# Mutating a helical minibinder against a histidine triad protein

Target, a bacterial histidine triad nucleotide-binding protein: MKENIFEKIIKGELPCNKVYEDEHALAFHDLYPQAKVHVLIIPKIVLKTAKEVTEENKNLFGHLVLVAKKIAPELGLEDYKLMMNVGEASGQTVPHVHLHLLSPDYKSSL

Starting minibinder, 67 residues: GSEEAGEAEEEELRELLEELKEAKLAYLERLLKNGKISEEEFEEKKEFLEEAFEEWLERIEERFRSQ

Predicted complex (target, then binder):
Amino acid sequence: MKENIFEKIIKGELPCNKVYEDEHALAFHDLYPQAKVHVLIIPKIVLKTAKEVTEENKNLFGHLVLVAKKIAPELGLEDYKLMMNVGEASGQTVPHVHLHLLSPDYKSSL
Amino acid sequence: GSEEAGEAEEEELRELLEELKEAKLAYLERLLKNGKISEEEFEEKKEFLEEAFEEWLERIEERFRSQ
Repeated sequence: MKENIFEKIIKGELPCNKVYEDEHALAFHDLYPQAKVHVLIIPKIVLKTAKEVTEENKNLFGHLVLVAKKIAPELGLEDYKLMMNVGEASGQTVPHVHLHLLSPDYKSSL
Repeated sequence: GSEEAGEAEEEELRELLEELKEAKLAYLERLLKNGKISEEEFEEKKEFLEEAFEEWLERIEERFRSQ
């Protein structure tokens, strides 16, 4: 199967503007930012959509939120929006789970 | 050799970026068709999308040009 663009970023094959990395997650600035701060937080394993959440993997999804909490003050954010598009019809353009961290100036047409 | 591998890698990355751009454009077109954004908003977002992806294509080209 063909690797998606986020897999290339995780492997370092496509450069990114990295914000944070640990064993389970990578955070980087969105390639097409929709706010002054627009960071994607992704698991390093491939989960195509959030529909794949289970009791066994739920902590990975929670970890993405913990990463957002950790990096938001470092990005100068007191308040912010967390958003996840689930499925193509809702605007998910890469088949790899990603949590959006957005400064409040985001545009309404996300 | 290694020069051929670099050219194949560059082509693969270019294809992935273009696929992402096309997916984002298709979503913008759907928002316009469904009345979620105006024609003016669509053109503004489309222009920004094209500019952003041209910048990323330049980053890829630069990465492989010196190798």

The binder's first helix laid L13, L16, L17 and L20 over a patch formed around target I5, K8 and L14, then ran on toward target E88–T93. Its second helix covered two target loop segments, L31–Q34 and G12–N17. All structures and changes in binding here were predicted, not measured.

## 1. L13Y/R63H

The L13Y/R63H variant was expected to bind more weakly than the starting design, which remained the running best. In helix 1, Y13 kept target L14 but traded K8 for I5. In helix 2, H63 rested on target P15, giving up arginine's hydrogen bonds to the target G12 and E13 backbone, perhaps for lack of reach.

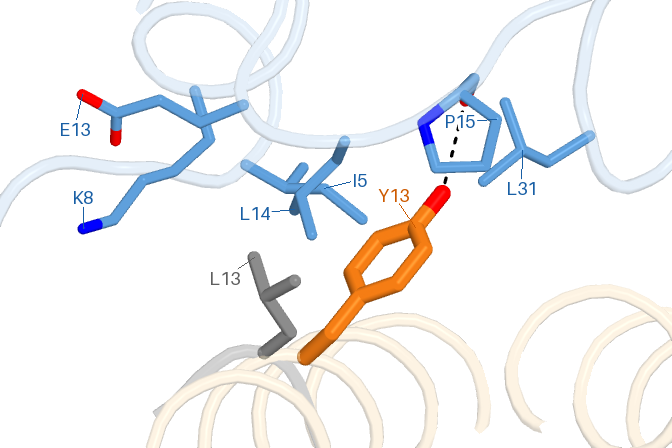
L13Y, with the old side chain gray and the new one orange, near target I5, K8 and L14 in blue. The close-ups each come from a single predicted structure, whose polar contacts are dashed; the discussion ignores those that don't recur across predictions.

## 2. L17Y/L20I

Put simply, L17Y/L20I made the modelled binder stick far less tightly. Both helix 1 positions still touched target I5, while Y17 spread onto target L14 and L31 and I20 exchanged target T93 for V94. Binder W56 and R59 lost their contacts with target P15–N17, suggesting that the bulky tyrosine disturbed the neighbouring helix.

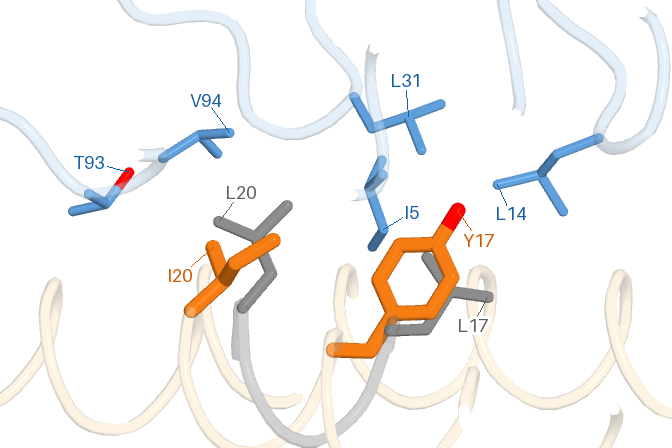
L17Y/L20I beside target I5, L14, L31, T93 and V94.

## 3. E44Q/L49D

Swapping in E44Q/L49D, both in helix 2, left a weaker predicted binder. Binder E44 had only grazed target K107, and glutamine found no lasting partner. D49 still lay against target Y32, but placing a carboxylate where leucine had covered an aromatic ring probably carried a desolvation cost.

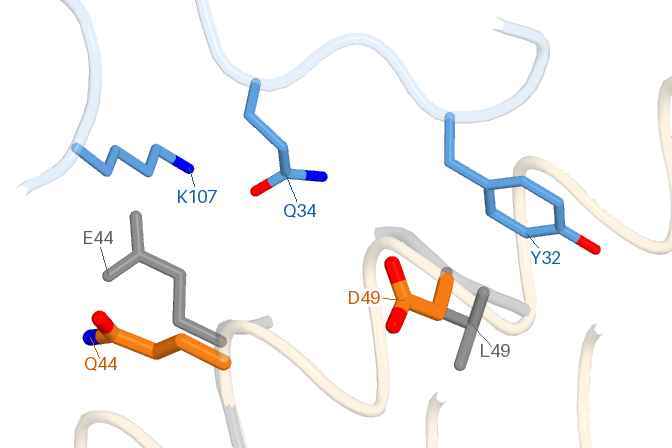
E44Q/L49D with target Y32, Q34 and K107.

## 4. L17P/R59F

With L17P/R59F included, the binder was predicted to underperform the running best. P17 kept target I5 and gained a backbone hydrogen bond to target Y32, but proline may have strained helix 1. In helix 2, F59 leaned on target P15 in place of arginine's hydrogen bond to target N17.

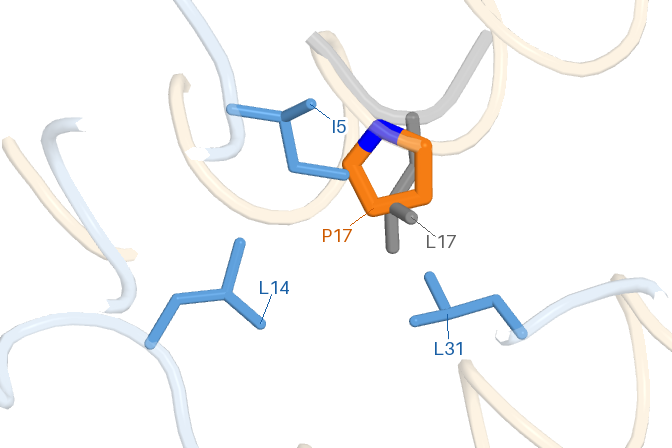
L17P near target I5, L14 and L31.

## 5. L13W/W56Q

According to the prediction, making L13W/W56Q would probably compromise binding. W13 left target K8 to lie along E13–P15, hydrogen bonding to the target E13 backbone. In helix 2, Q56 bonded to the backbone of target L31 but lost tryptophan's packing against target P15 and C16. The new polar contacts may not have repaid the loss of that broad ring.

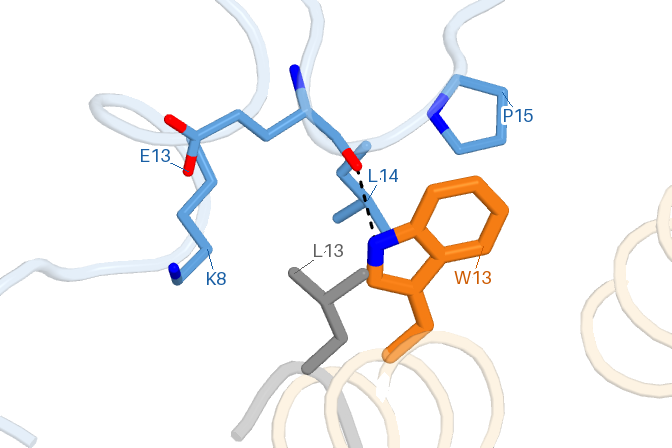
L13W alongside target K8, E13, L14 and P15.

## 6. L16T/A23V

One would expect the L16T/A23V variant to bind more weakly than the running best. In helix 1, T16 retained target I5 and K8 but no longer reached K2, while V23 sat on target T93 as alanine had. Binder L17 also came off target I5. Both new residues are β-branched, which could have unsettled the helix.

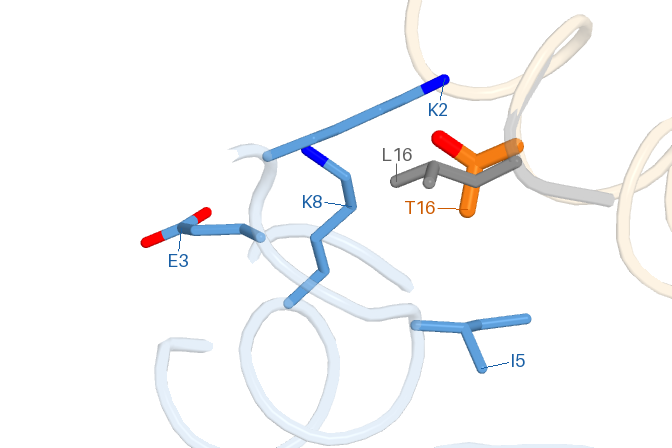
L16T with target K2, E3, I5 and K8.

## 7. E12D/R30E

In short, E12D/R30E loosened the binder's predicted hold. Aspartate, one methylene shorter, lost the salt bridge and packing that binder E12 had made with target K8. Farther along helix 1, E30 could not replace arginine's hydrogen bond to the target E88 backbone. A new bond from binder Y27 to the target S90 backbone apparently did not compensate.

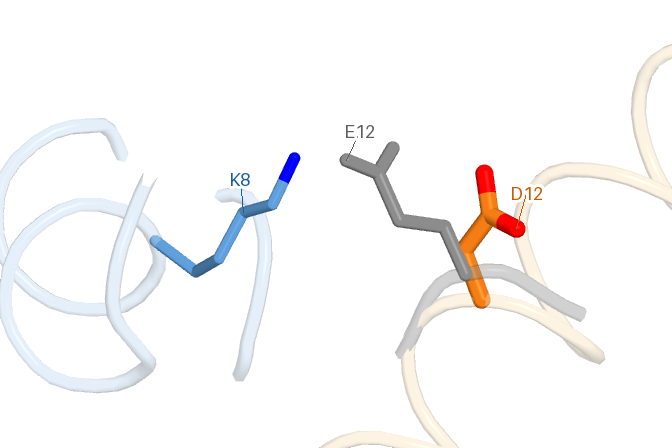
E12D and target K8.

## 8. L17N/R63F

Introducing L17N/R63F gave a far weaker binder in the model. Binder N17 hydrogen bonded to target Y32 but abandoned target I5, as did binder L16. F63 lay against target E13 and P15 without arginine's hydrogen bonds. Uncovering the hydrophobic I5 was a plausible cost, though not separable from the change at binder position 63.

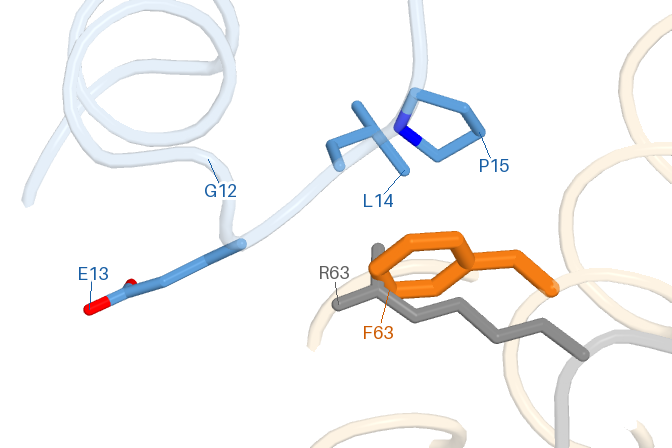
R63F beside target G12, E13, L14 and P15.

## 9. L49M/R59Y

As long as it carried L49M/R59Y, the binder was expected to trail the running best. The flexible M49 only brushed target Y32, where leucine had packed steadily. Y59 traded the hydrogen bond to target N17 for contact with P15, and binder W56, I60 and R63 each lost a contact, suggesting a less well seated helix 2.

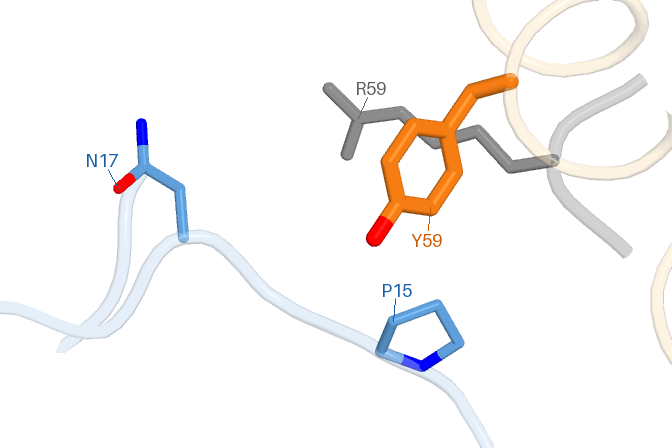
R59Y near target P15 and N17.

## 10. K45E/F48Y

Making K45E/F48Y was predicted to improve binding, and this variant became the running best. In helix 2, K45 had hydrogen bonded to target Y32 and Q34; E45 bonded to Y32 and formed a salt bridge with target K107. Y48 preserved phenylalanine's packing against target Y32 and P33 and added a hydrogen bond to the P33 backbone.

Elsewhere, binder K24 bonded to target T93, and binder L31 and I37 met target S109. The complementary charge, the added hydroxyl or both could explain the gain.

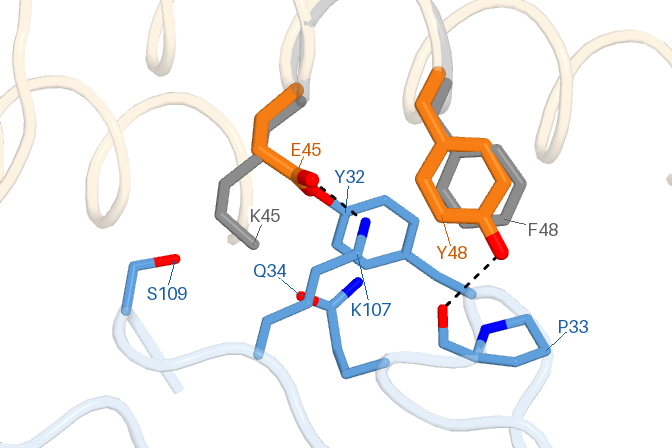
K45E/F48Y with target Y32, P33, Q34, K107 and S109.

## 11. L17R/E45Q

Compared with the new running best, the L17R/E45Q variant was expected to bind far more weakly. R17 lost target I5 and found no stable alternative, as might happen to a charge facing a hydrophobic patch. The neutral Q45 hydrogen bonded to target Y32 and Q34 but gave up the salt bridge to K107.

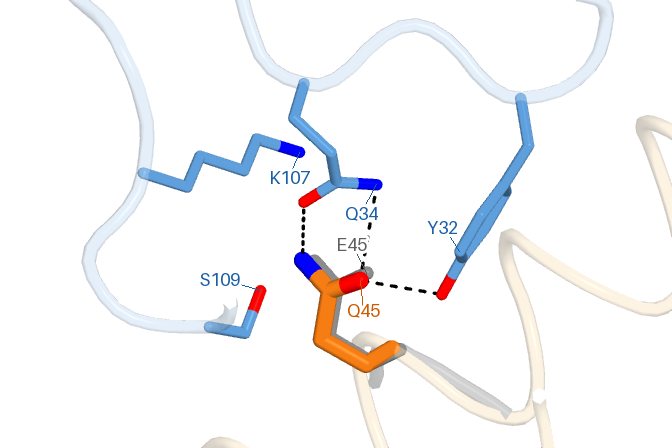
E45Q among target Y32, Q34, K107 and S109.

## 12. A23V/K24L

Simply put, A23V/K24L made the binder stick less tightly in the prediction. In helix 1, V23 still touched target T93, and L24 kept lysine's packing against target Y32 and T93 but could not supply its hydrogen bond. Contacts with target S90 and S109 also disappeared, so the branched side chains may have shifted this end of the binder.

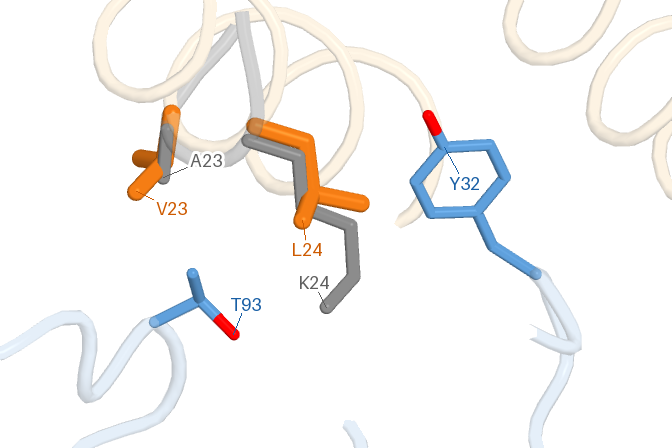
A23V/K24L beside target Y32 and T93.

## 13. Y27W/A52T

Swapping in Y27W/A52T produced a stronger predicted binder, and both mutations joined K45E/F48Y in the running best. In helix 1, W27 covered target S90 and G91 as tyrosine had, adding a hydrogen bond to the target L110 backbone. In helix 2, T52 settled against target Y32, which alanine had scarcely reached. Either larger side chain may have helped by filling unused space.

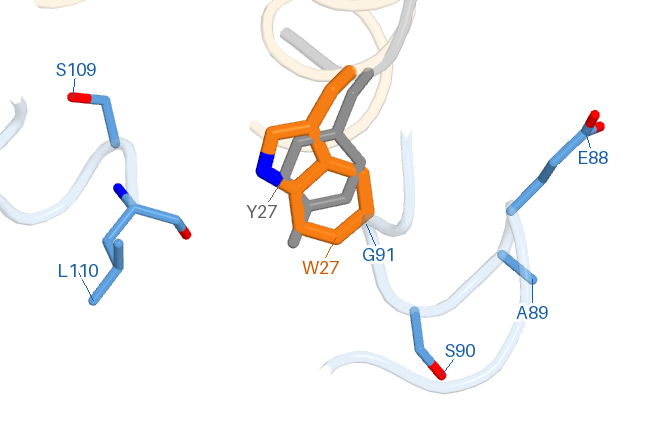
Y27W with target E88–G91, S109 and L110.

## 14. E9K/E29R

With E9K/E29R in helix 1, the binder was predicted to track the running best closely, and the pair was not kept. K9 removed a like-charge pairing with target E13 but formed no persistent contact, and binder position 29 engaged the target neither before nor after. That repulsion was presumably minor.

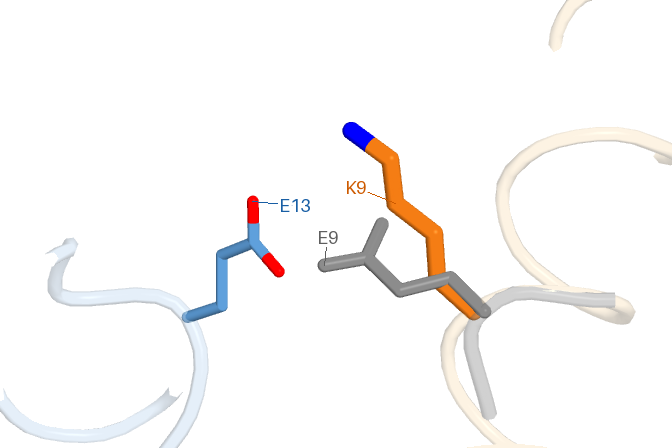
E9K and target E13.

## 15. L17W/E45F

If L17W/E45F were made, predicted binding would be severely compromised. W17 kept target I5 and reached target L31, but binder L16 came off I5 and binder E12 lost its packing against target K8, possibly through crowding. F45 lay against target K107 and L110, without glutamate's salt bridge or its hydrogen bonds to target Y32 and Q34.

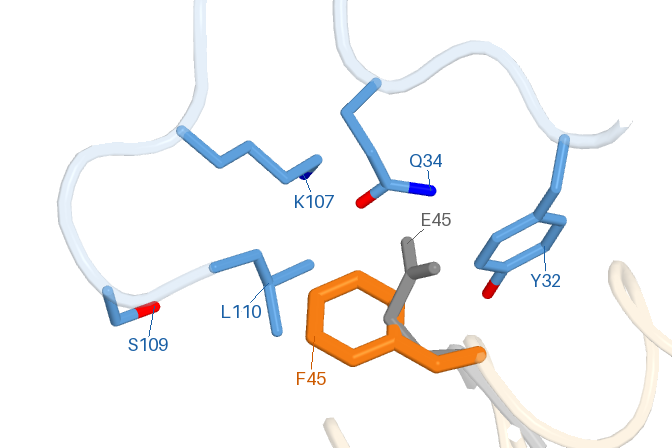
E45F near target Y32, Q34, K107, S109 and L110.

## 16. R65A/S66A

One would expect the R65A/S66A variant to bind about as tightly as the running best, which stayed unchanged. These positions at the end of helix 2 had no lasting target contact in either form, which probably explains the indifference.

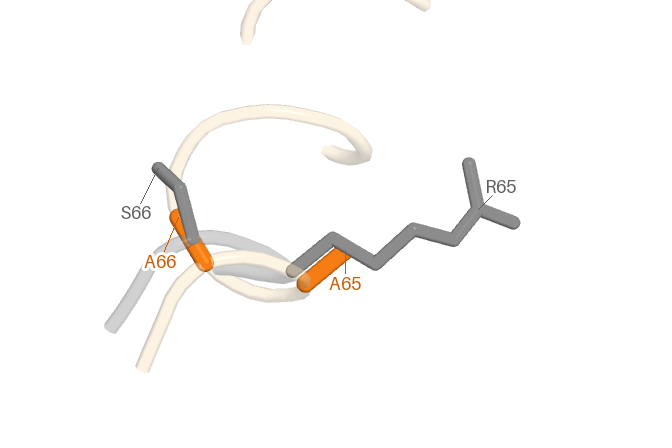
R65A/S66A, with no target residue close enough to be drawn.

## The best design and what the target wants

The best design overall carried Y27W/K45E/F48Y/A52T: GSEEAGEAEEEELRELLEELKEAKLAWLERLLKNGKISEEEFEEEKEYLEETFEEWLERIEERFRSQ

It was predicted to bind far better than the start, with a confidently modelled interface.

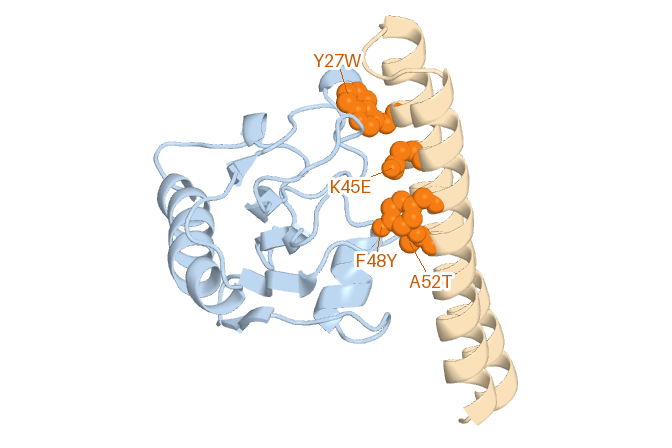
The whole final complex, with the target pale blue, the binder pale orange and the Y27W/K45E/F48Y/A52T side chains as orange spheres.

Mutations always came in pairs, so preferences at single positions are inferences. The predictions favored keeping leucines at binder positions 13, 16, 17 and 20 around target I5 and K8, with binder E12 long enough to form its salt bridge. Every variant that replaced binder L17, whether with an aromatic, polar or charged residue or proline, fared worse, usually by a wide margin. Beside target G12–P15, they favored retaining binder W56 and the arginines at 59 and 63.

The predicted gains came around target Y32–Q34 and K107–L110. There the favored binder had an acid at 45 facing target K107, aromatics able to donate hydrogen bonds at 27 and 48, and L49 and T52 against target Y32, with K24 bonding to target T93. The predictions argued against putting charge on hydrophobic contacts, adding β-branched residues to the binding face of helix 1, and trading hydrogen bonds for nonpolar bulk. Mutations at positions with no steady target contact offered no predicted benefit.